The starting design was a 91-residue helical minibinder that lay across the strands and adjoining loops of proteasome assembly chaperone 3 from Chrysomelidae. No binding was measured: the structures were predicted, and every outcome was inferred from them.

Target sequence: MDLASSFNKLSVDDFPGKVHVFAALVGDHHTEFILVNFSNAIHLFITQYYKIGNIYQVKVDLPENGISIAEPVYNIKQLLGAENIAAEVALRYLTEKLKIRKKLLASLTLKNFDKENIDTIVEVIVEYKKNGSGQEGTKS

Starting binder sequence: MEVDEEYVDKIVEEFMADLEEKEDELDELIKENKADAEAILLGALGLAKRKVKGLPEEEKRKIIKRFFDKIMEKYGEKVEFDEEIVKEFFN

Predicted complex (target, then binder):
Amino acid sequence: MDLASSFNKLSVDDFPGKVHVFAALVGDHHTEFILVNFSNAIHLFITQYYKIGNIYQVKVDLPENGISIAEPVYNIKQLLGAENIAAEVALRYLTEKLKIRKKLLASLTLKNFDKENIDTIVEVIVEYKKNGSGQEGTKS
Amino acid sequence: MEVDEEYVDKIVEEFMADLEEKEDELDELIKENKADAEAILLGALGLAKRKVKGLPEEEKRKIIKRFFDKIMEKYGEKVEFDEEIVKEFFN
Repeated sequence: MDLASSFNKLSVDDFPGKVHVFAALVGDHHTEFILVNFSNAIHLFITQYYKIGNIYQVKVDLPENGISIAEPVYNIKQLLGAENIAAEVALRYLTEKLKIRKKLLASLTLKNFDKENIDTIVEVIVEYKKNGSGQEGTKS
Repeated sequence: MEVDEEYVDKIVEEFMADLEEKEDELDELIKENKADAEAILLGALGLAKRKVKGLPEEEKRKIIKRFFDKIMEKYGEKVEFDEEIVKEFFN
């Protein structure tokens, strides 16, 4: 097993179970996370307002043989809501950091899209995956 | 505890208003990709469940059921929800 294979074990694409609901503080704001994992897609809702907000589709194109050593290409399409460039930039970063390769349907309704807040979101999701992969008995 | 039906309806109406603001776009999305529209509607249900988490159990249950019923009334013939995922949101 090489480092790339070990690195992929942290990917959200391999998230166990279908529906995940959790919460955390992001930038001193209560933030709700809803992640639904399908075989061919991931649905991710991250909100500080309990609203759907803007909805984006992210598709990742992995170049094959026709491009040298190219990085994944992230195609972001806004499906619902008003244009929000900051959210699109944040989604591209989030998708890259979480190593999402499947189609992503995402909603980000945040007070701000600062990199620090997005890094916190990534950390929350990664930590949830580590703890939730064992079906943790911390239910209260 | 006796449930205040007027309060329940008010809260459900607020959740429906969020969807109604996006109605035209959601109708177009149903035509283009029904699965994405279904995911958005389930997301709305999940967010509603999170928002009312602190309310008395009977109010929570009635609000969420009534919101789901309204979603099904408006979109039930246009979309098909995965029953296992719906169960996750009600359990």

The binder's first helix ran from target Lys51 and Ile52 to Lys77, Leu79 and Leu80. Its second helix covered the middle of the site, with salt bridges to target Lys103 and Glu32, and its fourth rested on target Val19 and Phe38. Each mutant was built on the best design so far, the baseline, and compared with it. Throughout, changed residues belong to the binder and their contacts to the target.

The first mutant had glutamine in place of Asp18, which touched Lys51 and hydrogen-bonded to the Ile52 backbone, and tyrosine in place of Leu29, which lay against Leu79. The pair seemed to leave predicted affinity far lower and was discarded. No reliable pose emerged, so neither change could be singled out, although tyrosine may have fitted poorly against Leu79.

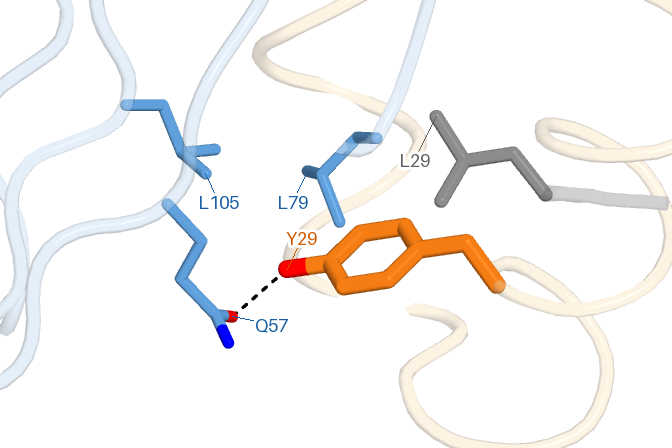
Tyrosine (orange) in place of binder Leu29 (gray), with target Gln57, Leu79 and Leu105 (blue). Throughout, dashed lines are the polar contacts of just the one model drawn; the text follows the consensus of the predictions, so the two can differ.

Serine in place of Asp18 came next, with leucine in place of Ile40, which rested on Ile55 and Leu80. These changes were expected to weaken the complex greatly and were dropped. The binder could not be placed with confidence. Serine may have been too short to reach the Ile52 backbone, or leucine may have branched at the wrong point.

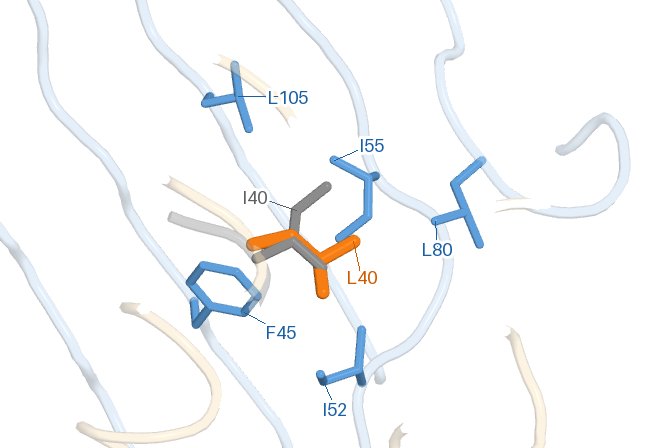
Leucine in place of binder Ile40, with target Phe45, Ile52, Ile55 and Leu80.

Isoleucine in place of Asp18 was combined with tyrosine in place of the binder's Glu32, the salt-bridge partner of Lys77. The prediction put binding sharply down, and the baseline stood. The pose was uncertain, but isoleucine has no hydrogen-bonding side chain and tyrosine no charge, so two polar anchors were plausibly lost.

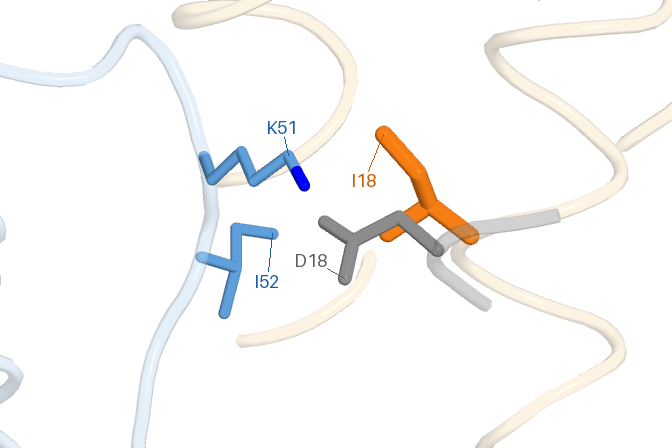
Isoleucine in place of binder Asp18, with target Lys51 and Ile52.

Another mutant had alanine in place of Leu29, threonine in place of Asn33, glutamate in place of Asp36 and lysine in place of Ala39. Leu29 had met Leu79, Asn33 had grazed Gln57 and Lys103, and Ala39 had touched His43. Asp36 had lain against Leu79 and Leu105 while pairing with Lys103. Modelled affinity fell far below the baseline, and the set was rejected. No dependable pose resulted, though a long lysine may have crowded the space that alanine had occupied.

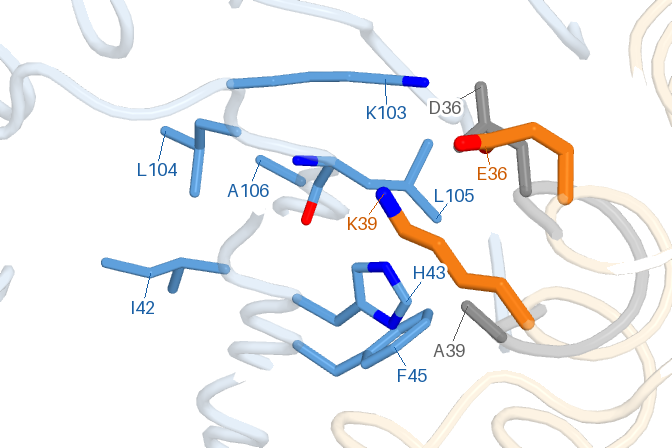
Glutamate in place of binder Asp36 and lysine in place of Ala39, laid onto the earlier pose, with target His43, Phe45, Lys103 and Leu105.

Tyrosines in place of Phe15 and Asp82, neither a steady contact, accompanied valine in place of Ile40 and isoleucine in place of Leu47. Ile40 had met Ile55 and Leu80, and Leu47 had sat among Ile34, Thr47, Tyr50, Lys51 and Ile52. The changes were expected to strengthen the complex, and all four entered the baseline. Tyr82 reached Phe38, Val40 kept both partners, Ile47 lost only Ile34, and Tyr15 still made no lasting contact. The unchanged Ala39 gained Leu105. The new aromatic contact may have helped, but its contribution was not isolated.

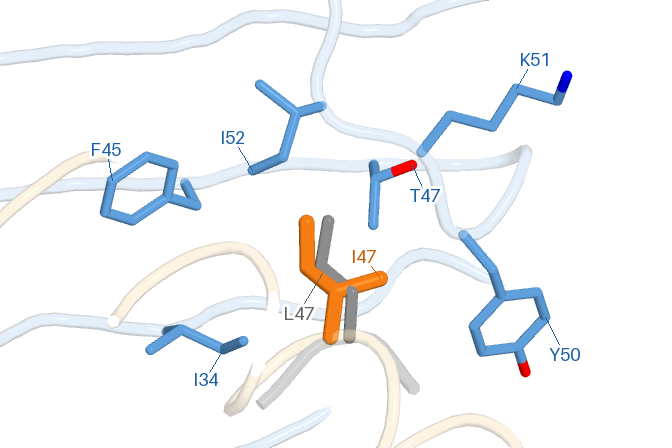
Isoleucine in place of binder Leu47, with target Ile34, Thr47, Tyr50, Lys51 and Ile52.

The following mutant had asparagine in place of Asp18, aspartate in place of Arg50, arginine in place of Glu88 and tryptophan in place of Phe89. Asp18 had bonded to the Ile52 backbone, Arg50 had touched Val21 and Ile34 and paired with target Glu32, and the other two had rested on Val19. Binding was predicted to go down, and the mutant was set aside. The binder adopted a different pose, with Asn18 and Asp50 disengaged, Arg88 brushing Val21, and Trp89 on Ile34 and Ile52. Repulsion between Asp50 and target Glu32 may have encouraged the shift.

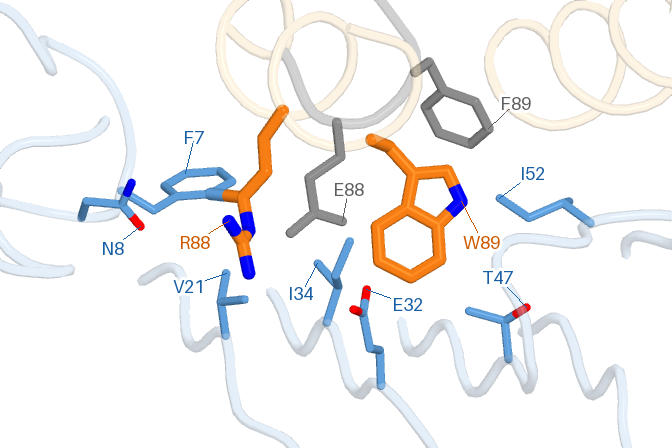
Tryptophan in place of binder Phe89 and arginine in place of Glu88, with the old binder laid onto the new pose, near target Val21, Ile34 and Ile52.

Phenylalanine in place of Asp18 was tested with glycine in place of Ala44, both original residues having contacted Ile52. The pair appeared to leave computed affinity much lower and was not retained. No trustworthy pose was found. Phenylalanine could not supply a side-chain hydrogen bond, and glycine may have loosened the helix while removing a methyl group from the interface.

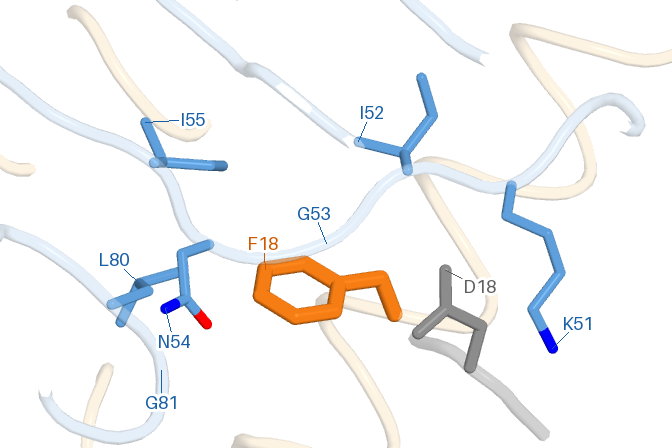
Phenylalanine in place of binder Asp18, with target Lys51, Ile52 and Gly53.

Lysine in place of Arg50, the partner of target Glu32, was paired with valine in place of Ile85, which touched Lys18 and Phe38. Although conservative, the changes were expected to weaken the complex severely, and the baseline was kept. The placement was unreliable. Lysine preserved the charge, but perhaps lacked the reach and broad hydrogen-bonding group of arginine.

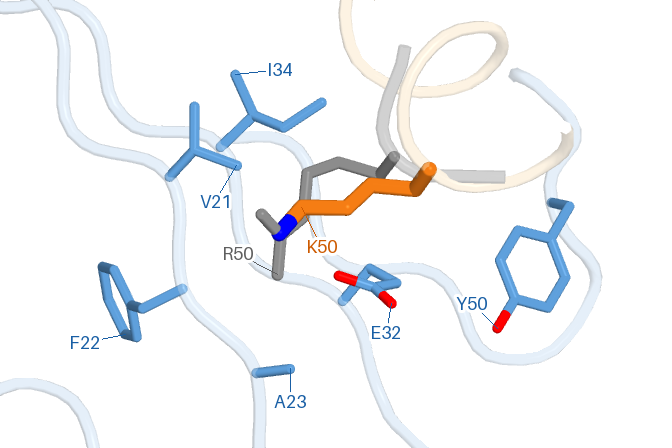
Lysine in place of binder Arg50, with target Val21, Glu32, Ile34 and Tyr50.

A further mutant had leucine in place of Tyr15, lysine in place of Val40, arginine in place of Gly43 and valine in place of the binder's Lys51. Tyr15 had lacked a steady partner, Val40 had met Ile55 and Leu80, Gly43 had skimmed Ile34, Phe45 and Ile52, and Lys51 had touched Tyr50. Predicted binding dropped steeply, and none was adopted. There was no convincing pose, probably because two long, charged side chains faced a hydrophobic surface.

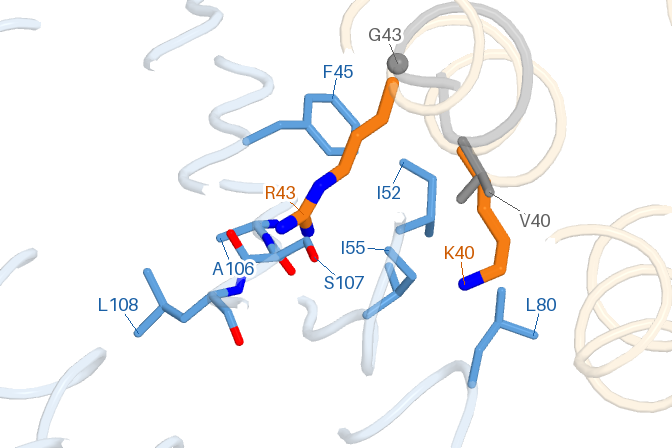
Lysine in place of binder Val40 and arginine in place of Gly43, laid onto the earlier pose, with target Phe45, Ile52, Ile55 and Leu80.

Leucine in place of Asp36, the partner of Lys103, was joined by isoleucine in place of Gly43, which lay close to Phe45. Modelled affinity seemed far lower, so the baseline remained. Again the pose was unresolved. Leucine could not form the salt bridge, and position 43 may have had no room for a bulky side chain, whether charged or hydrophobic.

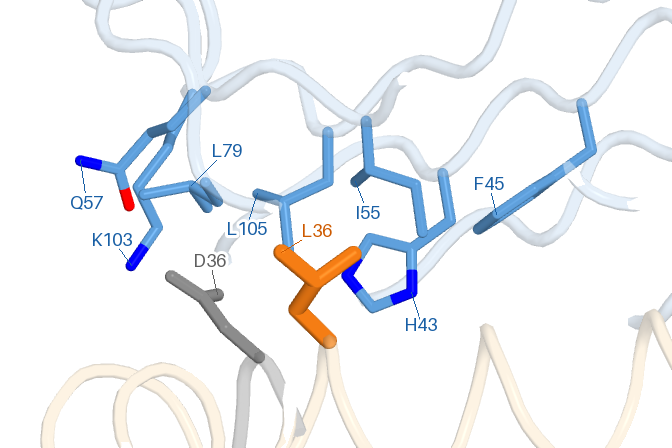
Leucine in place of binder Asp36, with target Gln57, Leu79, Lys103 and Leu105.

Threonine in place of Asp18 was tried with tryptophan in place of Glu25, which lay on Leu80 and hydrogen-bonded to the Gly81 backbone. A much weaker complex was expected, and both were discarded. The model gave no firm placement, but the changes may have broken the backbone hydrogen bonds that held the first helix.

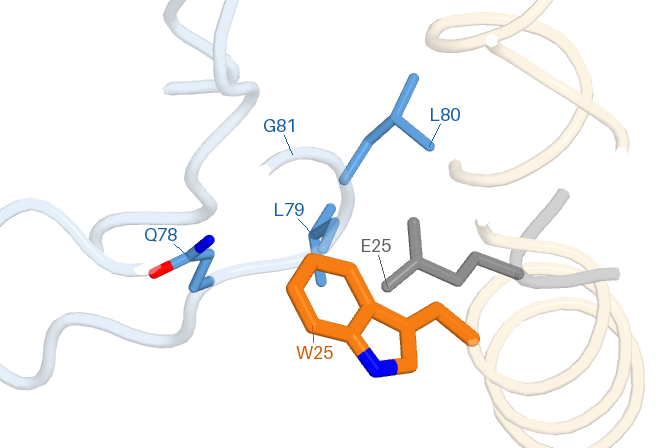
Tryptophan in place of binder Glu25, with target Leu79, Leu80 and Gly81.

Glycine in place of Ala39, which touched His43 and Leu105, came with leucine in place of Phe89, which touched Val19. The prediction put binding up, and this became the baseline. Gly39 only grazed His43, Phe45 and Leu105, and Leu89 made no steady contact. Elsewhere, binder Asp36 gained a hydrogen bond to Gln57 and Ile47 reached Phe45, although Lys22 lost a bond to the Ile52 backbone. Removing bulk may have let the second helix settle closer.

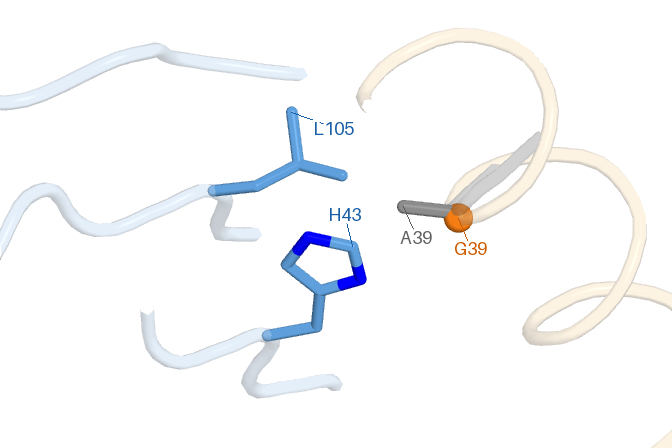
Glycine in place of binder Ala39, with target His43 and Leu105.

Glutamines were then put in place of Asp18, by now scarcely touching Lys51, and Glu88, which rested on Val19. They seemed to leave predicted affinity higher and were carried forward. Gln18 lay against Ile52 and hydrogen-bonded to its backbone, while Gln88 stayed on Val19. Binder Tyr15 gained a bond to the Tyr50 backbone and a contact with Ile52, though Ile47 left Phe45. Glutamine's length and amide probably suited this loop, so the first mutant's loss may have reflected Tyr29 or the different background.

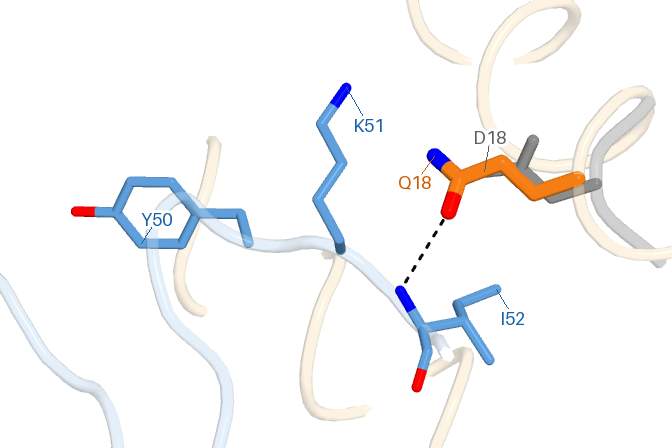
Glutamine in place of binder Asp18, with target Tyr50, Lys51 and Ile52.

Aspartate was restored in place of Tyr82, which touched Phe38, alongside valine in place of Ile85, which touched Val36 and Phe38. The pair was expected to strengthen the complex and joined the baseline. Asp82 kept Phe38 and formed a salt bridge with Lys18, and Val85 added Lys18 and Val19 to its contacts. Binder Glu84 also reached Lys18, and Gln88 bonded to the Val19 backbone. The smaller residues apparently seated the fourth helix better, which cast suspicion on Lys50 in the earlier mutant containing Val85.

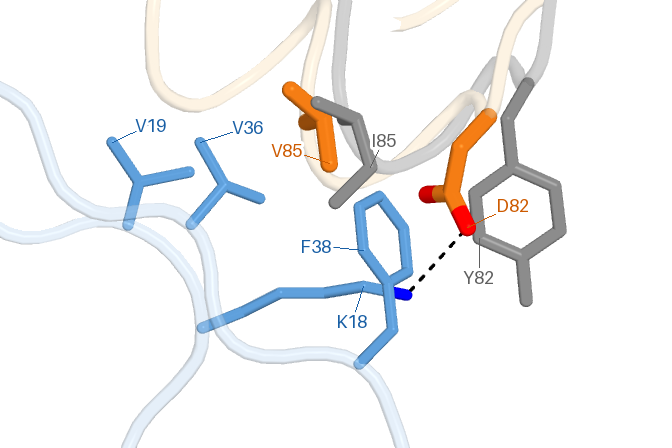
Valine in place of binder Ile85 and aspartate in place of Tyr82, with target Lys18, Val19, Val36 and Phe38.

The next mutant had histidine in place of Lys22, methionines in place of Glu25 and Arg50, and isoleucine in place of the binder's Lys51. The first two had touched Leu80, with Glu25 also bonding to Gly81; Arg50 had paired with target Glu32, and Lys51 had lain on Tyr50. Computed binding was far down, and the set was rejected. His22 and Ile51 kept their partners, but Met25 merely brushed Gly81, and Met50 touched target Glu32 without a salt bridge. Binder Tyr15 also lost its hydrogen bond. Hydrophobic contact apparently could not replace these polar interactions.

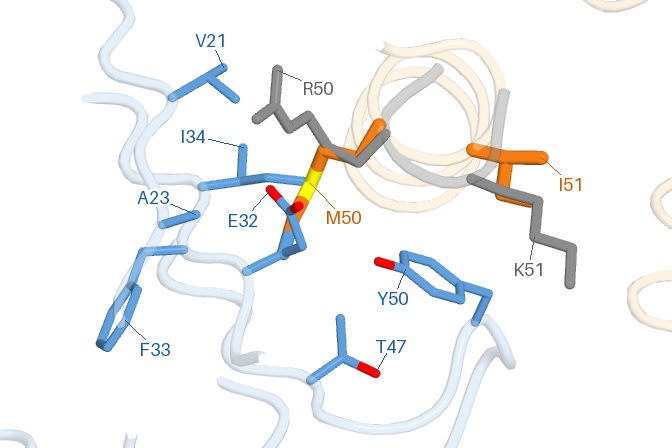
Methionine in place of binder Arg50 and isoleucine in place of Lys51, with target Glu32, Ile34, Thr47 and Tyr50.

Tryptophan in place of Asn33, on the fringe of Gln57 and Lys103, accompanied isoleucine in place of Arg50, which touched Val21, Glu32, Ile34 and Tyr50. Predicted affinity appeared lower, and neither was kept. Trp33 reached Lys59, and Ile50 retained arginine's neighbours but not its salt bridge. The bridge from binder Glu32 to Lys77 also disappeared, suggesting that charge pairing mattered more than the added surface.

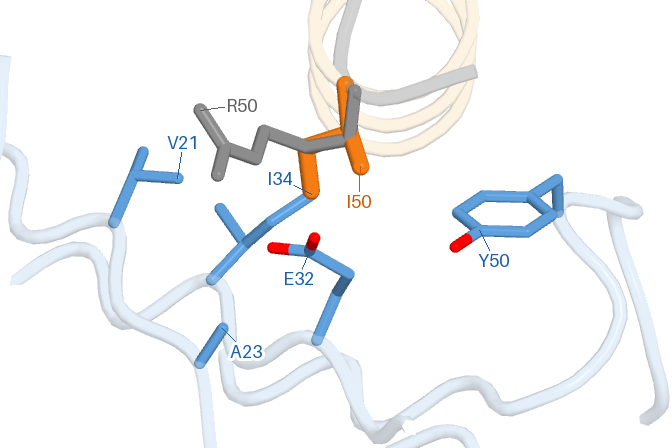
Isoleucine in place of binder Arg50, with target Val21, Glu32, Ile34 and Tyr50.

Tyrosine in place of Gln18 and glutamine in place of Glu84 were combined with glutamates in place of Asp36 and Val85. Gln18 had bonded to Ile52, Glu84 had touched Lys18, Asp36 had engaged Gln57, Leu79, Lys103 and Leu105, and Val85 had met Lys18, Val19, Val36 and Phe38. The complex was expected to be far weaker, and the baseline held. Tyr18 bonded to the Ile52 and Gly53 backbones and Glu36 kept every interaction, but Gln84 disengaged and Glu85 retained only Phe38. A charge on that hydrophobic patch was the likeliest cause, although the first helix also lost contacts with Ile52 and Leu80.

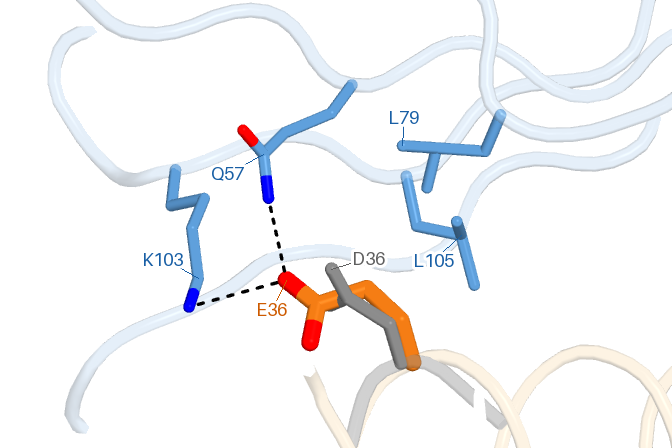
Glutamate in place of binder Asp36, with target Gln57, Leu79, Lys103 and Leu105.

Tryptophan in place of Tyr15 was paired with isoleucine in place of Gln88, the old residues having hydrogen-bonded to the backbones of Tyr50 and Val19, respectively. Predicted binding fell sharply, and the mutant was discarded. Trp15 found no steady partner, Ile88 touched Val19 without bonding to it, and binder Lys53 lost its bond to Tyr50. The missing hydrogen bonds probably accounted for the decline.

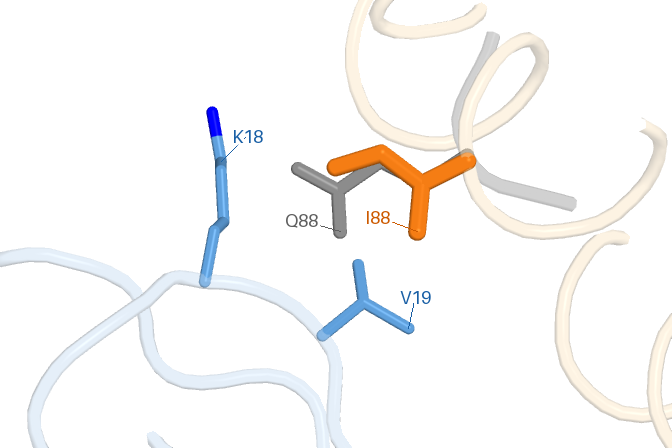
Isoleucine in place of binder Gln88, with target Lys18 and Val19.

The best design was therefore the baseline established when Asp82 was restored. It differed from the start at Tyr15, Gln18, Gly39, Val40, Ile47, Val85, Gln88 and Leu89, had a confidently modelled interface, and was predicted to bind far better.

Final binder sequence: MEVDEEYVDKIVEEYMAQLEEKEDELDELIKENKADAEGVLLGALGIAKRKVKGLPEEEKRKIIKRFFDKIMEKYGEKVEFDEEVVKQLFN

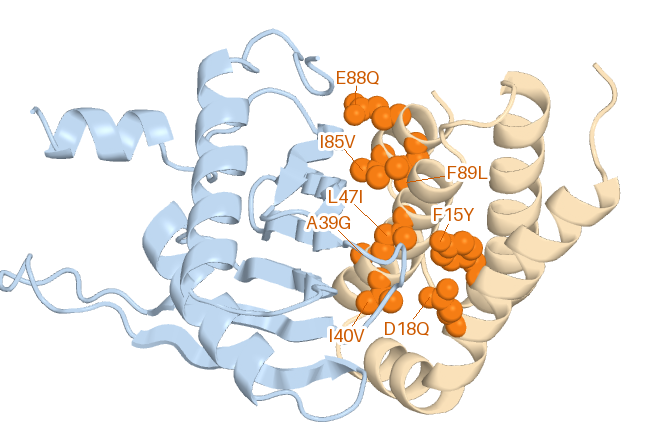
The final complex, with the target pale blue, the binder pale orange and the side chains that differ from the start as orange spheres.

Since the changes came in groups, the preferences at individual positions remained inferences. The predictions favored compact hydrophobic binder residues at the centre: Leu29 on target Leu79 and Leu80, Val40 on Ile55, Ala44 on Ile52, Ile47 on Phe45 and Tyr50, and Val85 on Val19, Val36 and Phe38. Glycine at binder positions 39 and 43 appeared to allow a close approach.

Around this centre, the predictions favored complementary charges, with binder Arg50 and Lys53 facing target Glu32, and binder Glu32, Asp36 and Asp82 facing target Lys77, Lys103 and Lys18, respectively. They also favored polar side chains able to reach the target's backbone: Tyr15 to Tyr50, Gln18 to Ile52, Glu25 to Gly81 and Gln88 to Val19. They argued against replacing Arg50, adding bulk at binder positions 39 or 43, placing charge at 40 or 85, and trading these polar anchors for hydrophobic surface.